# A minibinder against the SMI1/KNR4 family protein SUKH-1

The starting design is a helical minibinder of 90 residues, set against a largely acidic face of SUKH-1, an SMI1/KNR4 family protein from Weeksellaceae. All structures here, and all verdicts on whether a change helps or harms binding, are computed rather than measured.

Target sequence: MTVEYLKIFLKYPRIDEDINKGVPEKEIELLEQAYNNSKPFPKVLKELIFLAGNYCFAVDYSIYDSPFEMQDQERLELLELHKLIIPRPFFFICLASYGLPLFIFLDEGDNPSLNQLEENPIPEKYFRRVNGTLPELIKLRISNHLKGFSMF

Starting design: MSEREARREAKARVKRLMKRMLSDPDVRAYRAAHPGARSPYEIFLRFLIEFRGAGTFSEEEIRLLAEVFRSRPAGGNRRLRALAERVLRQ

Computed backbone of the complex, before any changes:
């Protein structure tokens, strides 16, 4: 796979003892079937999963043991707690500061802006735009670490 | 299987506890005094180390939260594990 957006992970495949663990391209196709009606993911998301889909040192999984557990459980919470069906293809990326999910829509091109789920989401207002993209977030977190700050 | 289900249920309880903590005035004040790119979980664990008996959170809830982070397998959160161990030692 040619890496265009997440070249920072080619420069930093590991931080200290934490090493990104990717997912084979064949398994990404299964995720595209499950989450995007077999349409291709945005290129940045394909890269994230390929380079770090099983474990990413720059992604906060909150209380979850893996990014896929986070994906499944946060989707279940939308249905069970909030009674909400998001009417567009989307994908949770990580949790933000107050434990609220950050996600992208899968129909906004190859490097979409990040969105944050509202604390009490309803169909009329369930998210807000965040100023930034996934590569920018990752670069910021790695930069924070290199300066001696917590990545999360 | 039953251990995995128990862990999942514990995580759900911890998530609800975290929402209560985010609304707590003392936790909010503590967070405001510690700005930056820190995880809310790091802030909560540090708050608990300093103010364990503040009365808002039961000993059972505190230990549940700390245990979820202590037993977490993800390597990128060694700091959270260390803080959780400190909470459990108190």
């Amino acid at each position: 796979m040619t890496v265009e957006y997440l070249k920072i992970f080619l420069k930093y495949p590991r931080i200290d003892e934490d090493i990104n663990k990717g997912v084979p391209e064949k398994e990404i196709e299964l995720l595209e079937q499950a989450y995007n009606n077999s349409k291709p993911f945005p290129k940045v998301l394909k890269e994230l999963i390929f380079l770090a889909g099983n474990y990413c040192f720059a992604v906060d999984y909150s209380i979850y043991d893996s990014p896929f557990e986070m994906q499944d459980q946060e989707r279940l919470e939308l249905l069970e707690l909030h009674k909400l069906i998001i009417p567009r293809p989307f994908f949770f990326i990580c949790l933000a500061s107050y434990g609220l999910p950050l996600f992208i829509f899968l129909d906004e091109g190859d490097n979409p802006s990040l969105n944050q789920l509202e604390e009490n989401p309803i169909p009329e207002k369930y998210f807000r735009r965040v100023n930034g993209t996934l590569p920018e977030l990752i670069k910021l977190r790695i930069s924070n670490h290199l300066k001696g700050f917590s990545m999360f | 299987m039953s251990e995995r289900e128990a862990r999942r249920e514990a995580k759900a309880r911890v998530k609800r506890l975290m929402k209560r903590m985010l609304s707590d005035p003392d936790v909010r004040a503590y967070r405001a005094a510690h700005p930056g790119a820190r995880s809310p979980y790091e802030i909560f664990l540090r708050f608990l180390i300093e103010f364990r008996g503040a009365g808002t959170f039961s000993e059972e809830e505190i230990r549940l939260l700390a245990e979820v982070f202590r037993s977490r397998p993800a390597g990128g959160n060694r700091r959270l594990r260390a803080l959780a161990e400190r909470v459990l030692r108190q």

Binder helix 1 lays Arg7, Lys11, Lys15 and Lys19 along the target's Asp65, Glu69, Glu74 and Glu77. The binder's Lys11, Val68 and Phe69 surround target Ile63, while its Leu22 and Arg31 meet target Tyr98. Around the start of helix 3, binder Ser39, Pro40 and Tyr41 touch target Phe152, Ser97 and Ser62, respectively. The loop after helix 4 reaches target Asp18, Asp60 and Asp65.

## Helix 1 and the neighbouring loops

Against the target, Arg8Asp + Lys15Arg makes for a worse predicted binder than the starting design. Binder Lys15 forms salt bridges with target Glu74 and Glu77, whereas Arg8 only grazes target Gln73. The mutant cannot be placed reliably, so its contacts are unknown. A new carboxylate near this acidic surface may be unwelcome, but either change could be responsible.

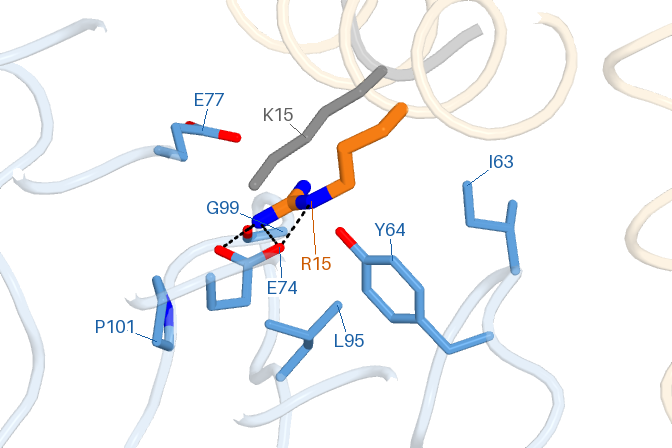
Lys15Arg, with the old side chain in gray, the new one in orange, and target residues including Glu74 and Glu77 in blue. Only one of the repeated predictions is pictured each time, with dashes for its possible hydrogen bonds; the discussion ignores those that don't recur across predictions.

The binder bearing Leu22Ile + Ser39Val is predicted to engage the target about as tightly as the starting design does. Ile22 rests on target Tyr98 as leucine did. Val39 loses serine's backbone hydrogen bond to target Phe152 but lies against that residue and Ser150, and binder Tyr41 gains a hydrogen bond to target Asp60. Gains and losses may cancel, and neither change is kept.

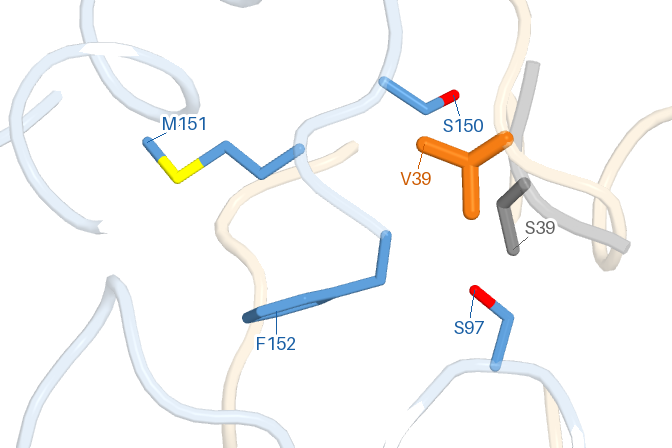
Ser39Val beside target Ser150 and Phe152, with the old binder overlaid on the new pose.

Honestly, the Arg8Ser + Lys11Arg mutant looks like a step backward in predicted binding. Binder Lys11 lies across target Ile63 and pairs with Asp65 and Glu69, a much larger role than Arg8 has. Arginine keeps the charge, but its broad tip may fit less well, and Ser8 removes a positive charge. With no dependable model of the complex, these remain guesses.

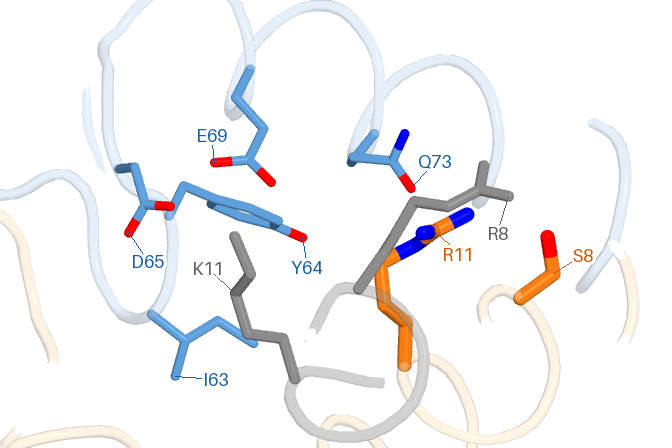
Lys11Arg and Arg8Ser overlaid on the earlier pose, near target Ile63, Asp65, Glu69 and Gln73.

With Arg7Glu + Lys15Glu + Tyr41Trp + Pro73Ala in place, predicted binding is weaker than for the starting design. Two basic residues that paired with target Asp65, Glu74 and Glu77 become acids, so repulsion is plausible. The changes also replace the tyrosine that hydrogen bonds to target Ser62 and the proline resting on Asp65. How the mutant sits is uncertain.

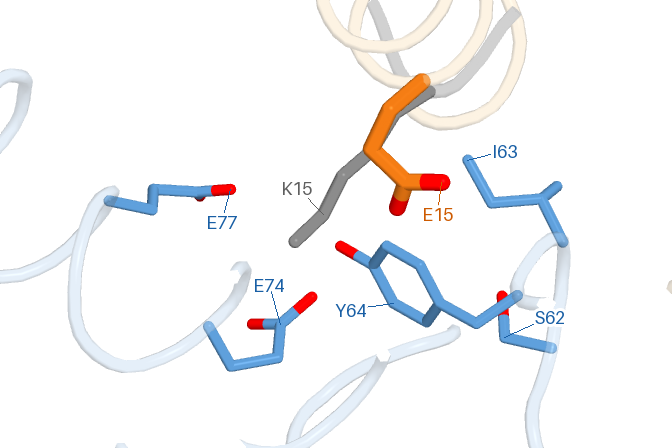
Lys15Glu overlaid on the earlier pose, near target Glu74 and Glu77.

Lys11Arg + Arg38Pro is computed to make a worse binder, again without a trustworthy placement. Binder Arg38 only skims target Ser150 and Phe152, though proline could restrict its loop. Both mutants carrying Arg11 lose ground, which suggests, without isolating it, that lysine better suits target Ile63 and the acids beside it.

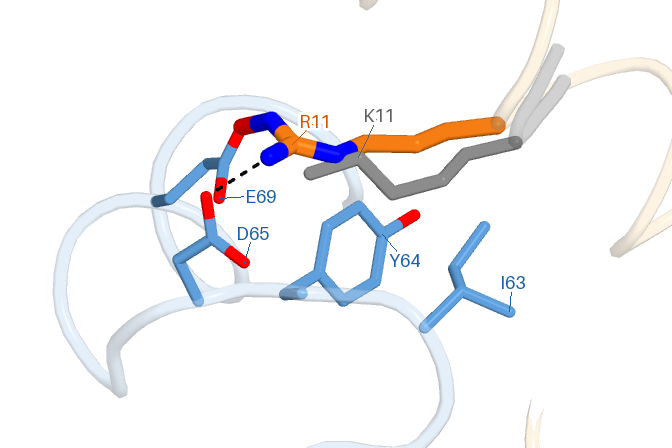
Lys11Arg among target Ile63, Tyr64, Asp65 and Glu69.

The binder bearing Ser39Ile + Pro73His is expected to hold the target less tightly than the starting design does. The original residues touch target Phe152 and Asp65, respectively, and the new contacts cannot be assigned. Valine was tolerated at binder position 39, so the cause may be isoleucine's extra bulk or the loss of proline's rigidity.

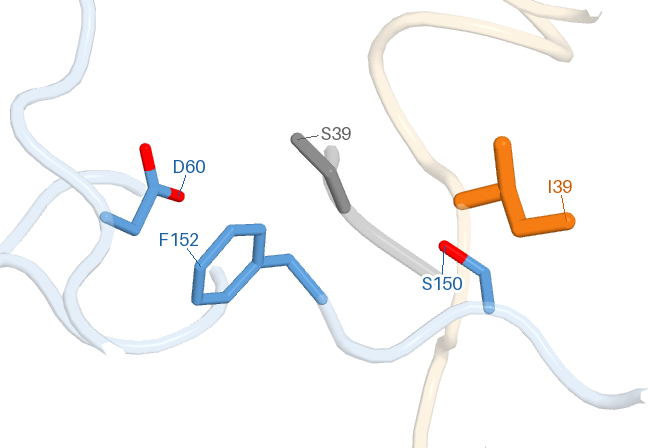
Ser39Ile overlaid on the earlier pose, near target Asp60, Ser150 and Phe152.

The Lys11Tyr + Arg72Ser mutant looks like a setback in the predictions. It removes the charges through which binder Lys11 pairs with target Asp65 and Glu69, and binder Arg72 with target Asp60. No clear binding arrangement emerges, perhaps because attraction to the acidic face is reduced. The starting design remains the best design so far.

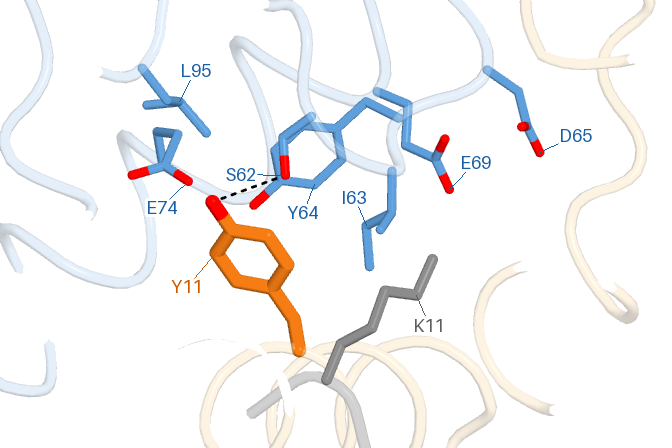
Lys11Tyr near target Ile63, Asp65 and Glu69.

## Around target Asp60 and Ser62

With Pro40Ile + Asn77Tyr in place, modelled binding is stronger than for the starting design, and both changes are carried forward. Where binder Asn77 only brushed target Phe152, tyrosine also reaches lightly to Tyr55 and the stretch from Val59 to Ser62. Ile40 sits more loosely on target Ser97 than proline did. Binder Tyr41 gains a hydrogen bond to target Asp60, while Ser39 lets go of target Phe152. The new ring may fill spare room, but such light contacts do not clearly explain the gain.

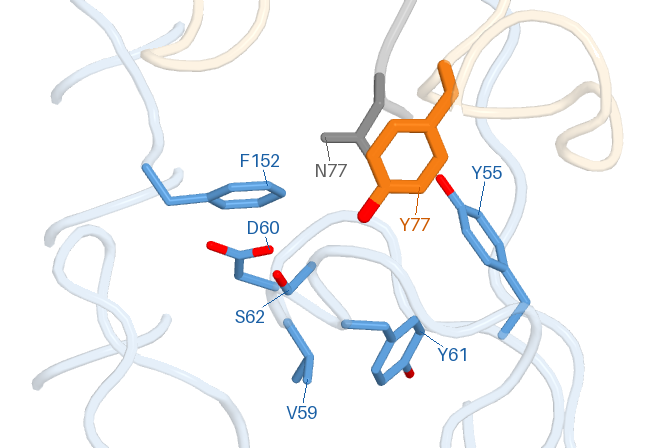
Asn77Tyr near target Tyr55, Asp60, Tyr61, Ser62 and Phe152.

Against the target, Arg38Pro + Tyr41Lys makes for a better predicted binder, which becomes the best design so far. Lys41 replaces tyrosine's hydrogen bond to target Asp60 with a salt bridge, while Pro38 gives up a backbone hydrogen bond to target Ser150. Binder Tyr77 now hydrogen bonds to the backbone of target Tyr61 and Ser62, and binder Arg78 pairs with target Asp16. Lysine plausibly complements the acid while leaving Tyr77 room to settle, although its effect is not isolated.

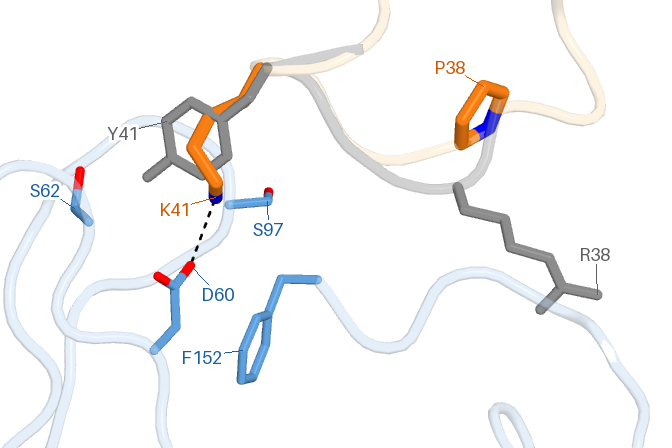
Tyr41Lys and Arg38Pro with target Asp60, Ser62, Ser97 and Phe152, the old binder overlaid on the new pose.

## Facing target Glu74 and Glu77

The binder bearing Lys15Val + Gly76Ile is predicted to engage the target far less tightly than the best design so far does. Valine cannot make lysine's salt bridges to target Glu74 and Glu77. Isoleucine puts a branched, nonpolar group where glycine lay close to target Asp18 and Phe152. Either could hurt, and the mutant has no reliable placement to help distinguish them.

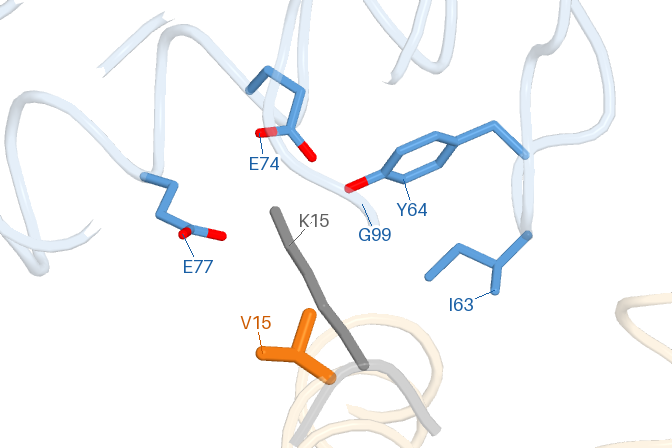
Lys15Val overlaid on the earlier pose, near target Ile63, Glu74 and Glu77.

Honestly, the Lys15Arg + Pro73Arg mutant looks like a step backward in computed binding. Arg15 keeps the salt bridges to target Glu74 and Glu77 and adds contact with Ile63. Arg73, however, loses proline's contact with target Tyr55, and binder Ile40 comes away from target Tyr98. The contacts point toward the lost proline, though the earlier mutant carrying Arg15 also fared worse.

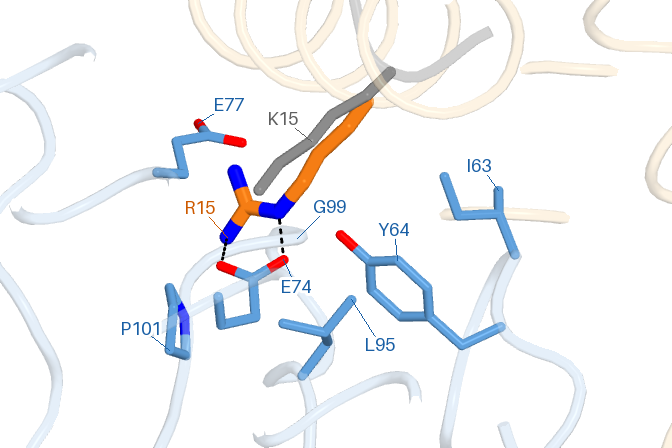
Lys15Arg beside target Ile63, Glu74 and Glu77.

With Lys15His + Leu22Ile in place, predicted binding is weaker than for the best design so far. Ile22 still meets target Tyr98, but the shorter, mostly neutral His15 leaves the glutamates for target Gly99, and the binder shifts. Its Lys11 trades target Asp65 and Glu69 for Glu74, and its Lys19 loses Glu77. New salt bridges from binder Arg7 and Arg8 to target Glu69 and Glu80 apparently do not compensate. Lys15, which stays, may help keep the helix in register.

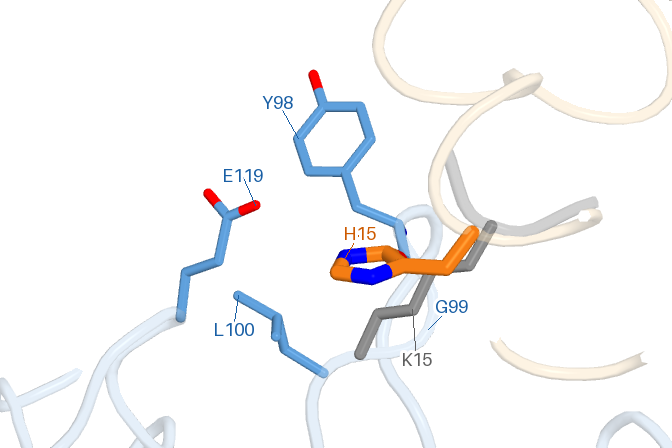
Lys15His near target Tyr98, Gly99 and Leu100, with the old binder overlaid on the new pose.

## From target Asp18 to Ile63

Pro38Arg + Ala74Asn + Gly75Pro + Gly76Arg makes for a better binder in the predictions, and all four changes are kept. Three small loop residues that hardly reached the target now engage it: Asn74 rests on target Tyr55, Pro75 on Asp18, and Arg76 pairs with Asp18 while lying against Phe152. The restored Arg38 has no stable partner. Binder Arg72 gains contact with target Ile63, while Ser39, Pro73 and Tyr77 lose some of their contacts. Added charge and a stiffer loop may both contribute.

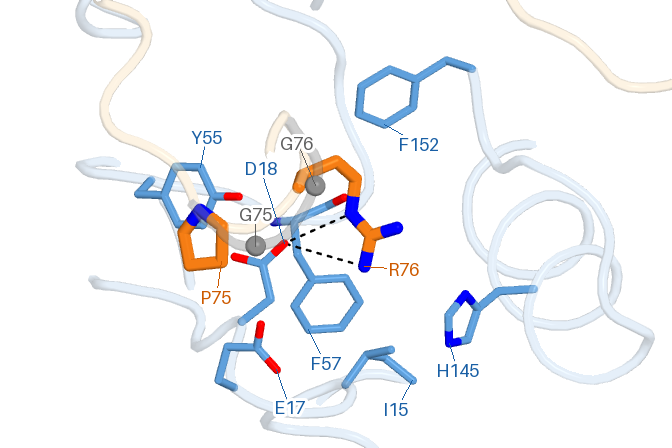
Gly76Arg and Gly75Pro near target Asp18, Tyr55 and Phe152, with the old binder overlaid on the new pose.

The binder bearing Leu65Phe + Ser71Gln is modelled to engage the target more tightly than the best design so far, and takes its place. Neither helix 4 position had a lasting target contact, and now Gln71 merely grazes target Asp65. Binder Ala37 gains a backbone hydrogen bond with target Ser150, while Arg72 loses one to the backbone of target Tyr64. The contacts do not explain the result, though Phe65 might improve the binder's internal packing.

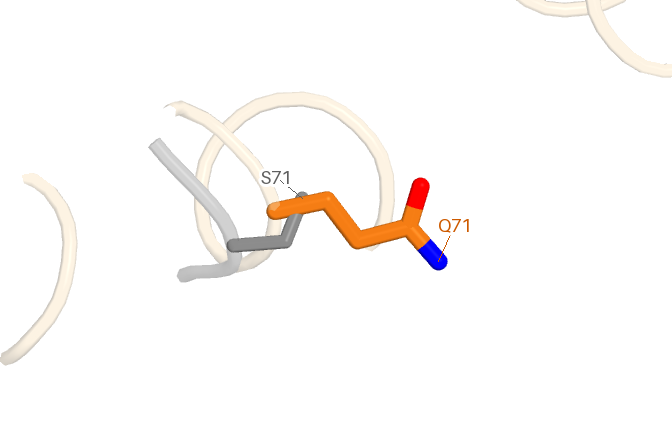
Ser71Gln, with no target residue near enough to be drawn.

The Arg76Gly + Tyr77Ser mutant looks like a large step backward in predicted binding. Binder Arg76 had salt bridges with target Asp16 and Asp18, whereas glycine offers only a backbone hydrogen bond to Asp18. Tyr77 hydrogen bonded to target Asp60 and the Ser62 backbone, and serine seems too short to do so. Both positions also lose their packing against target Phe152, suggesting that the pair anchors this loop.

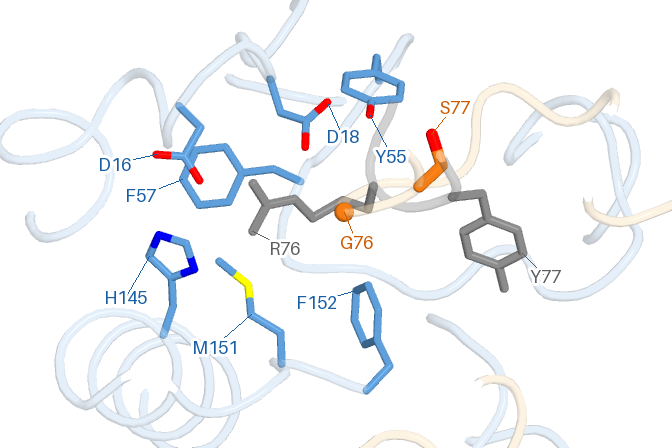
Arg76Gly and Tyr77Ser near target Asp16, Asp18, Phe57 and Phe152.

With Ala37Thr + Tyr77Ser in place, computed binding is far weaker than for the best design so far. Thr37 loses alanine's contact with target Phe149 and its backbone bond to Ser150, and Ser77 again makes none of tyrosine's contacts. Binder Arg72 also loses its salt bridge to target Asp65. A large drop even with Arg76 present suggests that Tyr77 matters in itself, although Thr37 may share the blame.

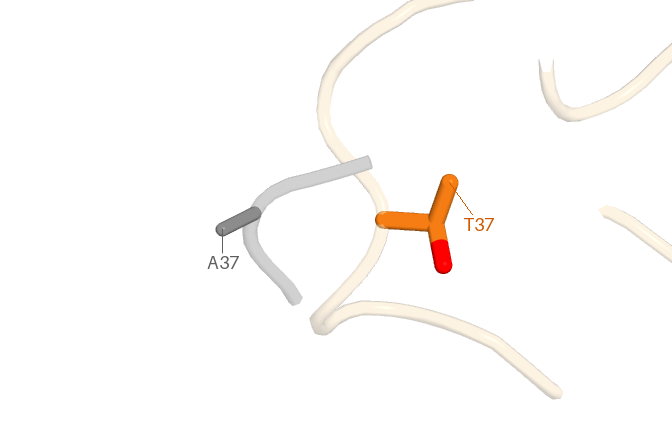
Ala37Thr, with the old binder overlaid on the new pose and no target residue near enough to be drawn.

Against the target, Met18Ala + Lys19Gln makes for a far worse predicted binder. Binder Met18 lightly touched target Ser62 and Ile63, which alanine does not reach, and position 19 makes only glancing contacts before and after. Farther away, loop contacts rearrange, with binder Arg76 losing target Asp16 and Arg78 gaining target Glu17. This hardly accounts for so large a drop, which might reflect a cavity beside Ile63 or the lost positive charge.

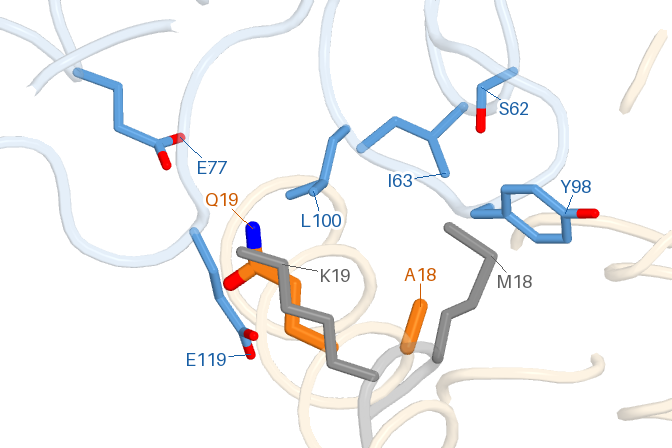
Lys19Gln and Met18Ala near target Ser62, Ile63, Glu77 and Tyr98.

The binder bearing Ala37Ile + Arg72Leu is predicted to engage the target more tightly than the best design so far does, and both changes are kept. Leu72 gives up arginine's salt bridge to target Asp65 and its hydrogen bond to the Ile63 backbone, but still lies against Ile63, where binder Met18 now packs too. Ile37 loses alanine's contacts, while binder Arg38 takes over at target Phe149. A more hydrophobic enclosure of Ile63 may outweigh the lost polar bonds, though neither change is tested alone.

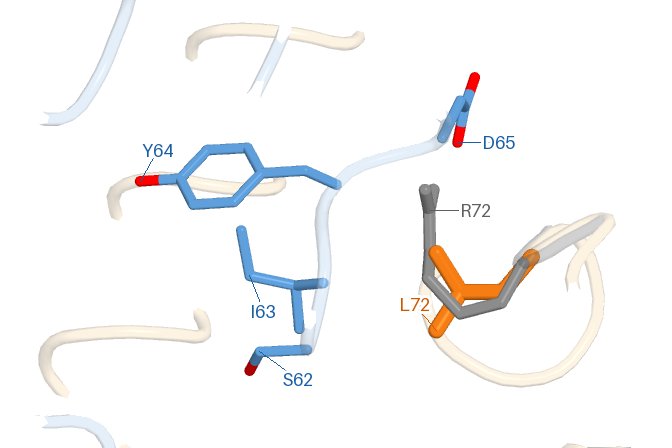
Arg72Leu beside target Ser62, Ile63, Tyr64 and Asp65.

## The whole interface

That last mutant is the best design overall, with a confidently modelled interface and far better predicted binding than the start. It carries Ala37Ile + Pro40Ile + Tyr41Lys + Leu65Phe + Ser71Gln + Arg72Leu + Ala74Asn + Gly75Pro + Gly76Arg + Asn77Tyr.

Final design: MSEREARREAKARVKRLMKRMLSDPDVRAYRAAHPGIRSIKEIFLRFLIEFRGAGTFSEEEIRLFAEVFRQLPNPRYRRLRALAERVLRQ

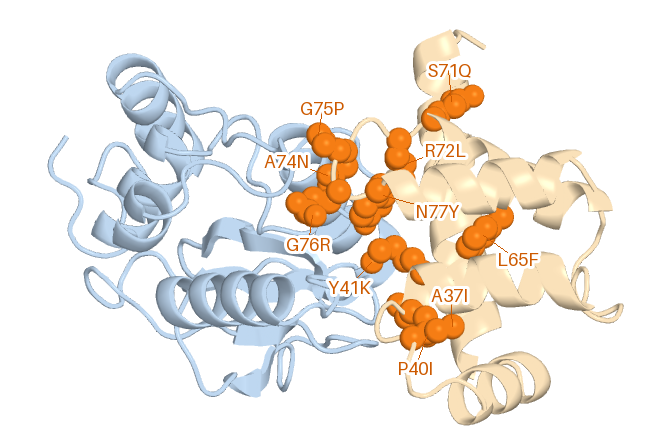
The final complex, with the target in pale blue, the binder in pale orange, and side chains that differ from the start as orange spheres.

Because the changes come in groups, preferences at single positions are inferences. The predictions favor positive side chains matched to the target's acids: binder Arg7 and Lys11 at the Asp65 and Glu69 patch, Lys15 at Glu74 and Glu77, Lys41 at Asp60, and Arg76 at Asp16 and Asp18. Around target Ile63 they favor nonpolar side chains, supplied by binder Met18, Val68, Phe69 and Leu72, with Leu22 covering target Tyr98. In the binder's loop they favor prolines at 73 and 75 and a tyrosine at 77, which can both lie against target Phe152 and hydrogen bond to Asp60 and Ser62.

The predictions argue against putting acids on the contact face of helix 1, shrinking binder Met18, Arg76 or Tyr77, and replacing Pro73. They also favor keeping lysine itself at binder positions 11 and 15, since every mutant that replaces either one fares worse, even when arginine preserves the charge.